Biochemist: We start with a nanobody against UPF0102 protein SULAZ_0402.

The target sequence is: MNKREKGKKNEDLAVEFLKSKGYNILQRNFYTRSGEIDIVALKDDTVVFVEVRSLSKCYFGLPQESINKTKIKKIVKAAQQFLYKYNLTGKNVRFDVVAIFQDSITHIENAFTLDYL

The starting design is: QVQLVESGGGSVQAGGSLRLSCAASGNTISTYDTGWFRQAPGKEREGVAALDADDGSTYYADSVKGRFTVSLDNAKNTVYLQMNSLKPEDTALYYCAAKPPFKFVDIFSAATYLYWGQGTQVTVSA

Structure prediction before any mutation:
Amino acid sequence: MNKREKGKKNEDLAVEFLKSKGYNILQRNFYTRSGEIDIVALKDDTVVFVEVRSLSKCYFGLPQESINKTKIKKIVKAAQQFLYKYNLTGKNVRFDVVAIFQDSITHIENAFTLDYL
Amino acid sequence: QVQLVESGGGSVQAGGSLRLSCAASGNTISTYDTGWFRQAPGKEREGVAALDADDGSTYYADSVKGRFTVSLDNAKNTVYLQMNSLKPEDTALYYCAAKPPFKFVDIFSAATYLYWGQGTQVTVSA
């Protein structure tokens, strides 16, 4: 399985996991000039921006702690553009991580906040 | 944000017609996908008709195709549901709803609709 197929497989796994937990997928691979969002979902009237991570080793710590601040800022900027595009700036917003290690899924809700703006 | 108010419900005999109105305020309704949903007693809410904001396409549940027509009046910021050849099984509380035109979302997915009216009752007697 090449890198492109593995990345798509992990994103597909994340999507199916989120659907099984009652999330409604609004968008995949939302790209902007400033950054990108892997998955945008809706849960209980909250817009959830999801970063999918493929891990090469088992972690004892929190997977979101390995995402650098520059990447977080890009995610937040892209999220703001999504919210503006769809007139959602008044909605509750959440940033999640879905980490995948050897097809094992860890879902971290509220992995980071808009404080990184 | 958009506020939606339905009107035009009422009682009619089978074979009759009604036109429901969904007046929008707070924003321009034509920038949203709009949908009509209904819920009969003891049943799940179901999508009936919808209008796609991006291209103006209309969608209908199989049970109402050829009898119901959804339309938009931009000048009045109002969406209509024309209901013809009504049957007793059309009896339900009818809701107007709106959502951003999210890509890759089924237009009848009620969970993705963010703005809802309070509903208007339609009763069709035999």

How does it sit?

Structural biologist: All structures and outcomes here are computed, not measured. Numbering runs sequentially along each chain, without an antibody scheme. The binder docks through its CDR3 loop. Its F102 nestles among target L26, F82, Y86 and L88, and its P100 rests on Y86, in a helix. Binder F104, V105 and T112 lie along a target strand.

Biochemist: The first trial is Y32->H + A111->E. Binder Y32, in CDR1, grazes target N87, and A111 grazes target N24 and L42. How does recognition change?

Structural biologist: Predicted recognition worsens greatly, and no reliable pose emerges. Such slight contacts don't explain the loss.

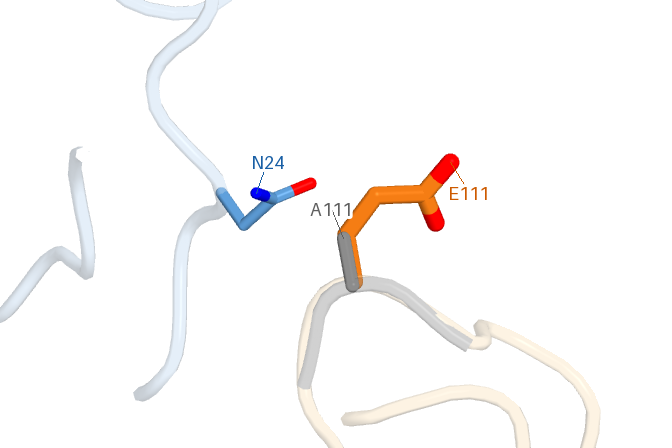
A111->E near target N24, with the old side chain gray, the new one orange and the target blue. The close-ups each come from a single predicted structure, whose polar contacts are dashed; the discussion ignores those that don't recur across predictions.

Biochemist: Does F104->M + V105->L strengthen, weaken or preserve binding? The old residues lie against target Q27 and L26, respectively.

Structural biologist: It weakens binding sharply, by this estimate, leaving no clear pose. Both positions stay hydrophobic, so shape may be the problem.

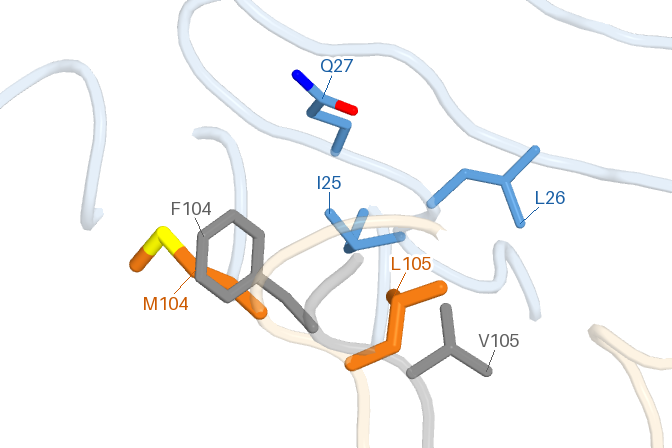
F104->M + V105->L beside target I25, L26 and Q27.

Biochemist: At those same contacts, what do you predict for complex formation with F104->D + V105->A?

Structural biologist: It is predicted to be strongly favoured, so this becomes the parent sequence for further mutations. Both new residues form backbone-to-backbone hydrogen bonds with target L26, and D104 also touches target Q27 and hydrogen-bonds to the backbone of R28. Binder K103 gains contact with target Q27 and S109 bonds to target N24, while L114 loosens from target L42 and K91. Smaller side chains probably let the loop pair with the strand, though neither mutation can take sole credit.

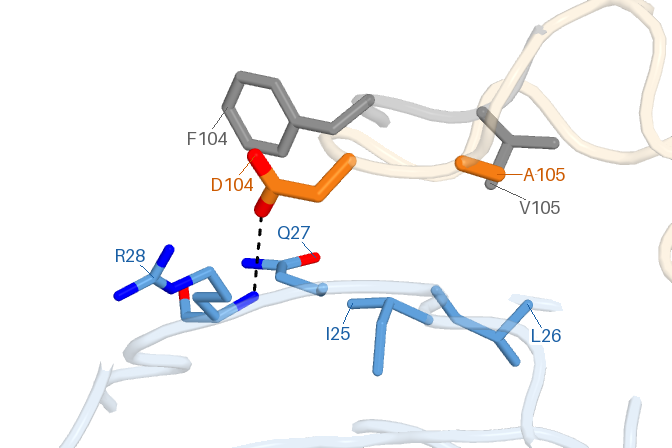
F104->D + V105->A along target I25 to R28.

Biochemist: Binder P101 brushes target Y86, and A111 brushes target N24 and L42. How does P101->L + A111->N alter recognition?

Structural biologist: Modelled recognition worsens markedly, although N111 hydrogen-bonds to N24 and binder L114 gains contact with target L88. L101 still only skims Y86. Losing proline's rigidity may outweigh the gains.

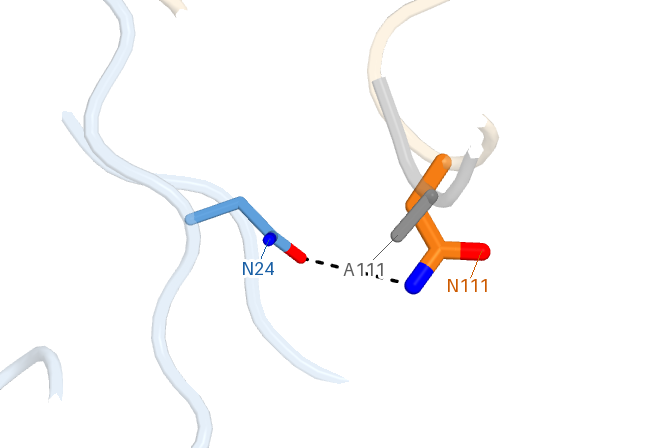
A111->N beside target N24.

Biochemist: Binder S109 hydrogen-bonds to target N24. What is your estimate of binding with S109->N?

Structural biologist: It strengthens, by this estimate, and N109 joins the parent sequence. The hydrogen bond persists, while binder T112 loses its contact with N24. The longer amide may reach its partner more comfortably.

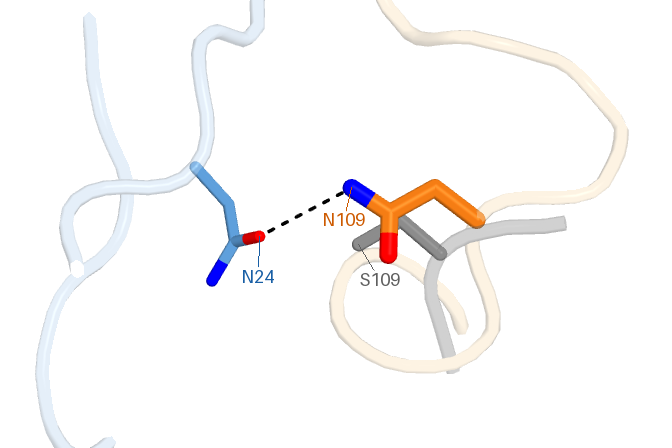
S109->N beside target N24.

Biochemist: Binder A105 pairs with the backbone of target L26. Predict the effect of A105->G on complex formation.

Structural biologist: It is predicted to be strongly disfavoured. G105 loses that bond and merely grazes target I25. Glycine has the same backbone bonding groups, but its flexibility probably makes the paired conformation harder to hold.

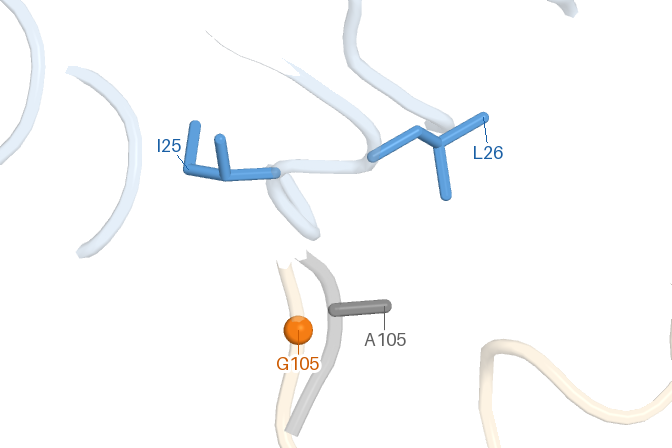
A105->G beside target I25 and L26.

Biochemist: How does D55->S + S57->R alter recognition? Neither CDR2 residue has a steady target contact.

Structural biologist: Predicted recognition improves, and both mutations enter the parent sequence. The new residues make no lasting contact either, so contacts don't explain it. The more positive charge might act at a distance.

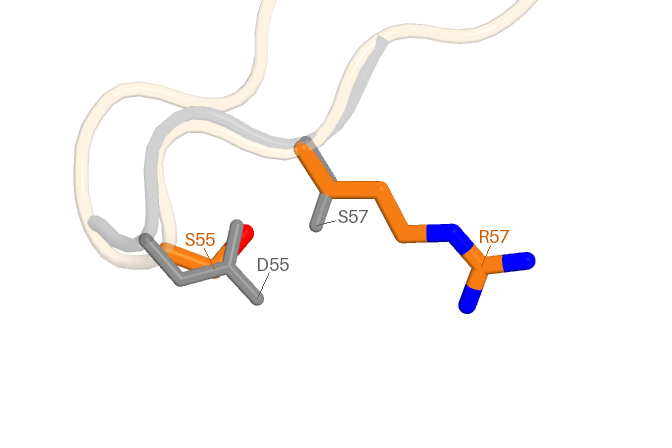
D55->S + S57->R, with no target residue close enough to draw.

Biochemist: Binder D104 bonds to the backbones of target L26 and R28 and touches Q27. Does D104->N strengthen, weaken or preserve binding?

Structural biologist: Predicted binding weakens greatly. N104 only brushes L26, and binder N109 loses its bond to target N24. A backbone hydrogen bond from binder K103 to Q27 and packing of binder A111 against N24 don't compensate. Asparagine is about aspartate's size, so the carboxylate probably matters, perhaps as a better acceptor for R28's backbone NH.

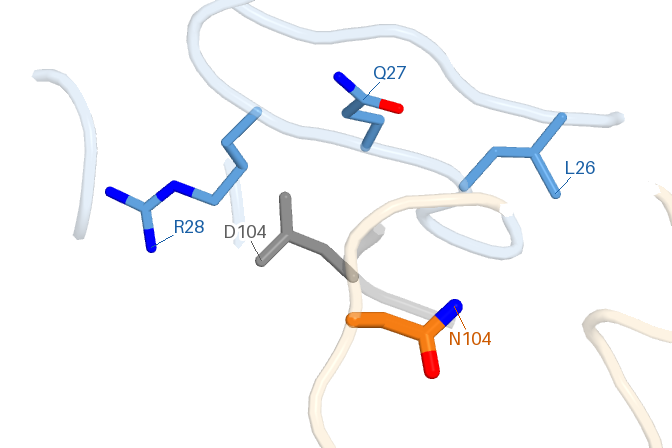
D104->N beside target L26, Q27 and R28.

Biochemist: Predict complex formation with D104->E + L114->P. D104 holds that strand, while L114 lightly touches target L42, L88 and K91.

Structural biologist: It is predicted to be heavily disfavoured, with no dependable pose. Glutamate may overreach the backbone site, or proline may distort the loop.

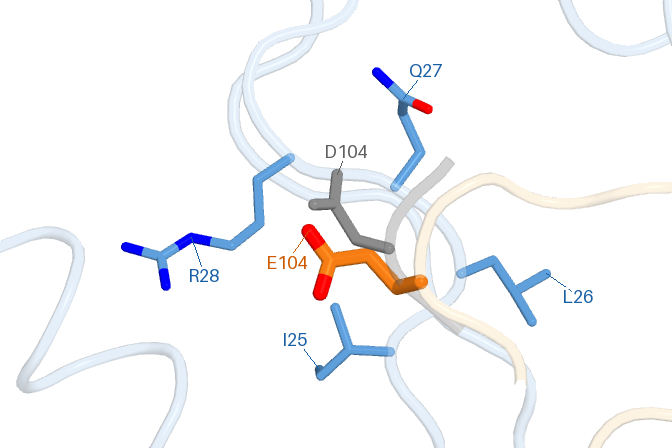
D104->E along target I25 to R28.

Biochemist: Binder K99 has no steady target contact, and A111 skims target N24 and L42. How does K99->R + A111->G affect recognition?

Structural biologist: Computed recognition is about the same, so the parent sequence stays. R99 finds no partner and G111 skims the same residues, suggesting that neither original side chain contributes much.

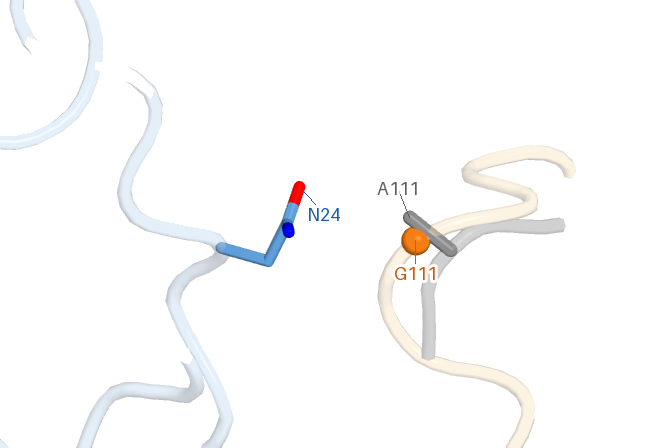
A111->G near target N24.

Biochemist: Binder P101 now rests against target Y86, and F102 sits among target L26, F82, Y86 and L88. Your estimate for P101->S + F102->Y?

Structural biologist: Binding weakens substantially, by this estimate. S101 hardly reaches Y86, and Y102 loses L88 while keeping the others. The hydroxyl may suit this hydrophobic patch poorly, or serine may slacken the loop.

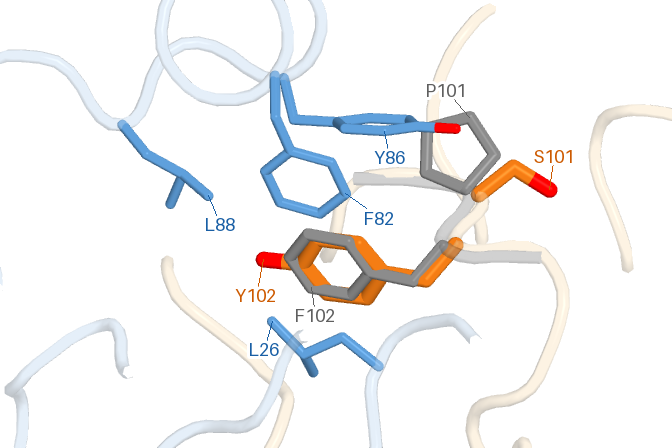
P101->S + F102->Y with target L26, F82, Y86 and L88.

Biochemist: What happens to complex formation with A105->W + N109->S? The old residues bond to target L26 and N24, respectively.

Structural biologist: It is predicted to be strongly disfavoured, and the pose becomes uncertain. Serine at 109 allows docking in earlier designs, so tryptophan's bulk is the likelier cause.

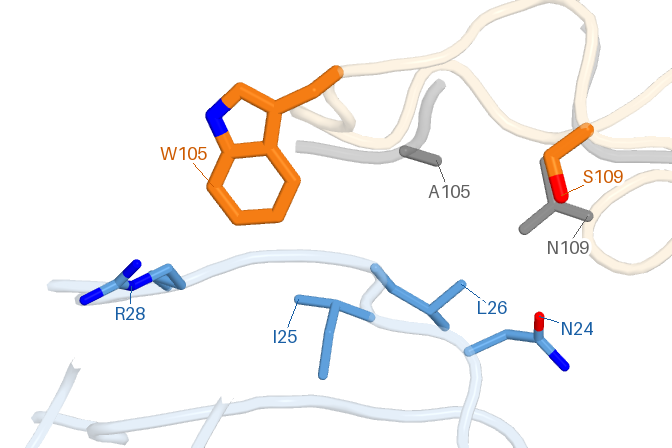
A105->W + N109->S laid onto the parent's pose, with target N24, I25, L26 and R28.

Biochemist: How does A111->G alone alter recognition, given alanine's slight contact with target N24 and L42?

Structural biologist: Predicted recognition is essentially unchanged, and the parent sequence keeps alanine. Glycine makes the same glancing contacts, so the methyl group seems dispensable here, unlike at binder position 105.

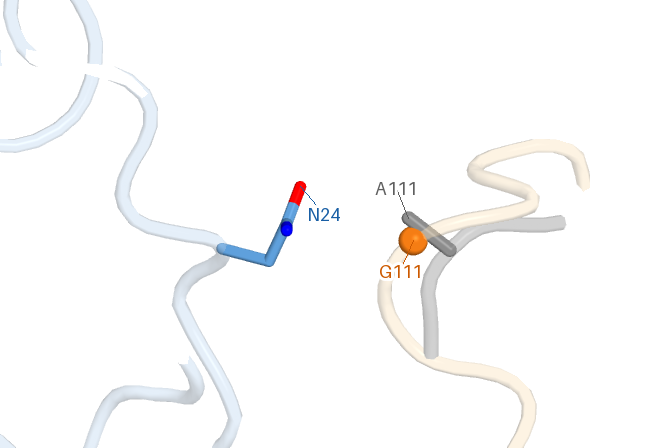
A111->G beside target N24.

Biochemist: Binder D104 bonds to the target strand, and T112 now leans on target L26. Does D104->A + T112->S strengthen, weaken or preserve binding?

Structural biologist: It weakens binding greatly, by this estimate, with no trustworthy pose. Alanine's side chain cannot hydrogen-bond and serine lacks threonine's methyl group; either loss could matter.

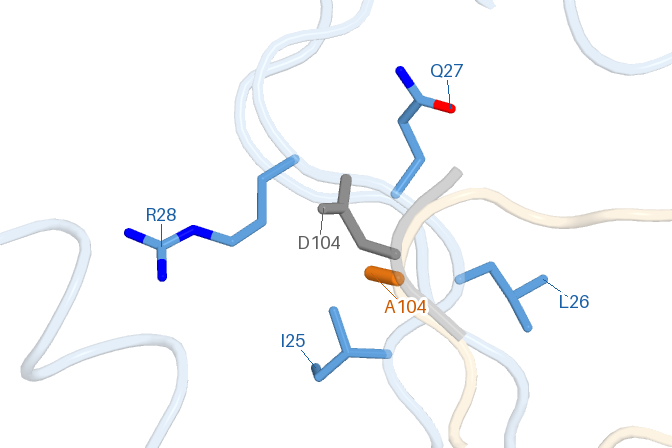
D104->A along target I25 to R28.

Biochemist: Predict complex formation with F102->L + A111->T. F102 occupies the target's hydrophobic patch, and A111 grazes target N24 and L42.

Structural biologist: It is predicted to be severely disfavoured, without a settled pose. Leucine may not cover the patch as a flat ring does, though branched threonine could also interfere.

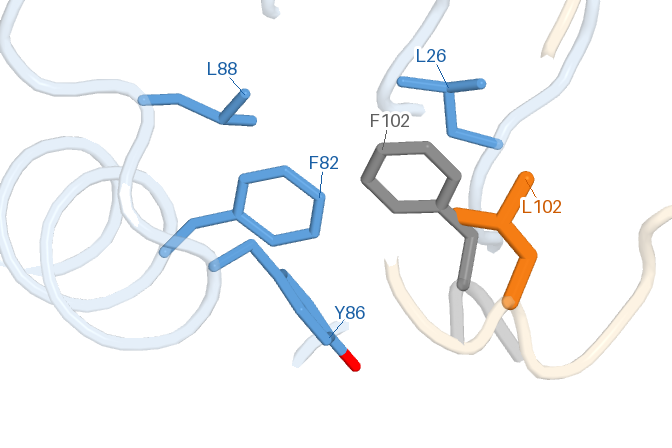
F102->L laid onto the parent's pose, with target L26, F82, Y86 and L88.

Biochemist: How does D104->Y + A111->Q alter recognition? D104 engages target L26, Q27 and R28, while A111 brushes target N24 and L42.

Structural biologist: Modelled recognition worsens greatly. Y104 keeps the L26 bond and lies against Q27 and R28, but the bond to R28's backbone is gone. Q111 bonds to N24, which binder T112 also touches again. These additions apparently cannot replace aspartate's interaction.

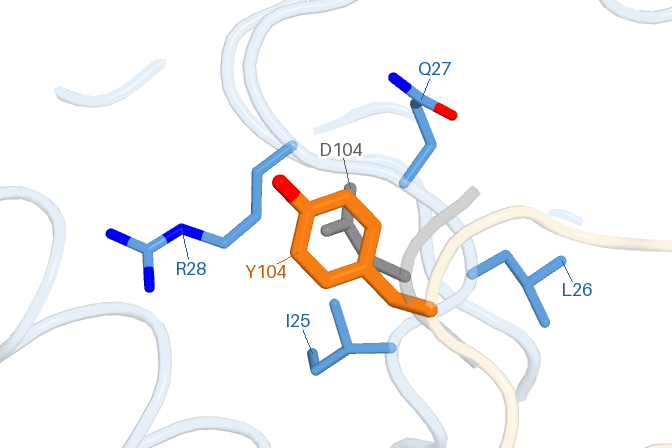
D104->Y along target I25 to R28.

Biochemist: Binder Y32 skims target N87, and L114 skims target L42, L88 and K91. Your estimate for Y32->D + L114->S?

Structural biologist: Binding weakens, by this estimate, though less than in the other losses. Neither new residue keeps a steady contact, so these peripheral touches may have some value.

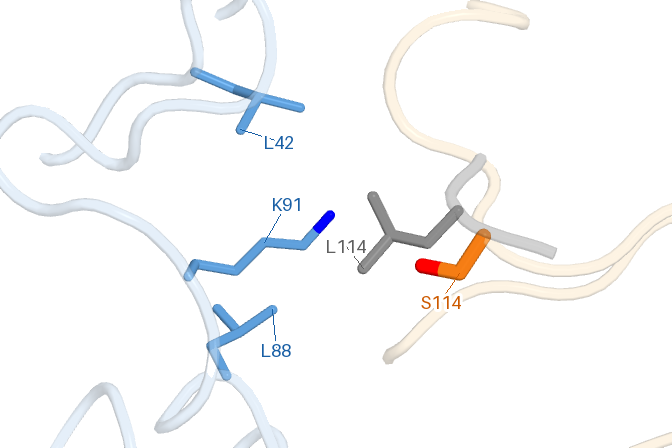
L114->S near target L42, L88 and K91.

Biochemist: Predict complex formation with P101->L + A105->E. P101 rests on target Y86, and A105 pairs with target L26.

Structural biologist: It is predicted to be strongly disfavoured, and no convincing pose appears. Leucine may loosen the loop, or glutamate may crowd the strand.

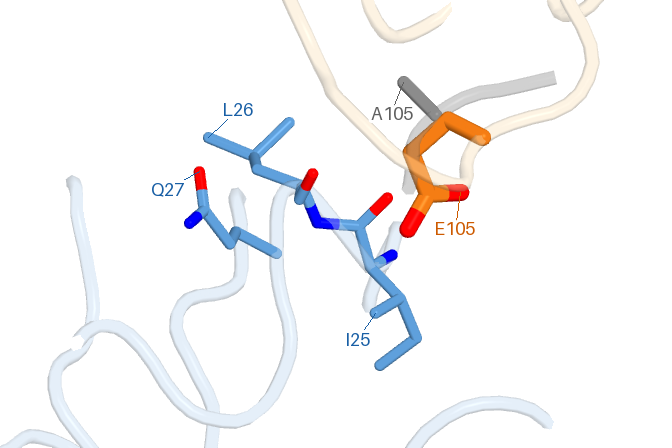
A105->E laid onto the parent's pose, with target I25, L26 and Q27.

Biochemist: Which design comes out best?

Structural biologist: The one carrying D55->S + S57->R + F104->D + V105->A + S109->N. It is predicted to bind far better than the start, with a confidently modelled interface.

Its sequence is: QVQLVESGGGSVQAGGSLRLSCAASGNTISTYDTGWFRQAPGKEREGVAALDADSGRTYYADSVKGRFTVSLDNAKNTVYLQMNSLKPEDTALYYCAAKPPFKDADIFNAATYLYWGQGTQVTVSA

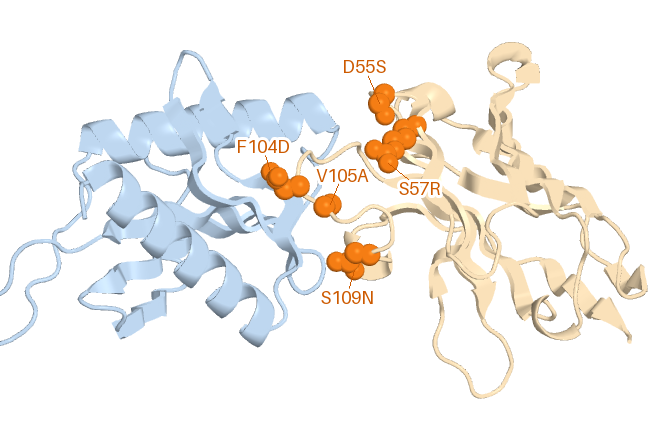
The final complex, with the target pale blue, the binder pale orange and side chains that differ from the start as orange spheres.

Biochemist: What does this target want from a binder?

Structural biologist: The predictions favour a CDR3 that pairs with the target strand at L26 and covers the neighbouring hydrophobic patch. Along the strand, the binder does best with aspartate at 104 for target R28's backbone, alanine at 105, and asparagine at 109 for target N24. Over the patch, it keeps phenylalanine at 102, prolines at 100 and 101 against target Y86, and threonine at 112 against target L26. In CDR2, S55 and R57 are favoured as a pair, for uncertain reasons.

The clearest things to avoid in the binder are asparagine at 104 and glycine at 105. Other replacements for D104, bulky residues at 105 and changes to P101 or F102 also fare badly, though only paired mutations support that. Extra contacts are no guarantee: both variants that add a hydrogen bond from binder position 111 are predicted to bind far worse.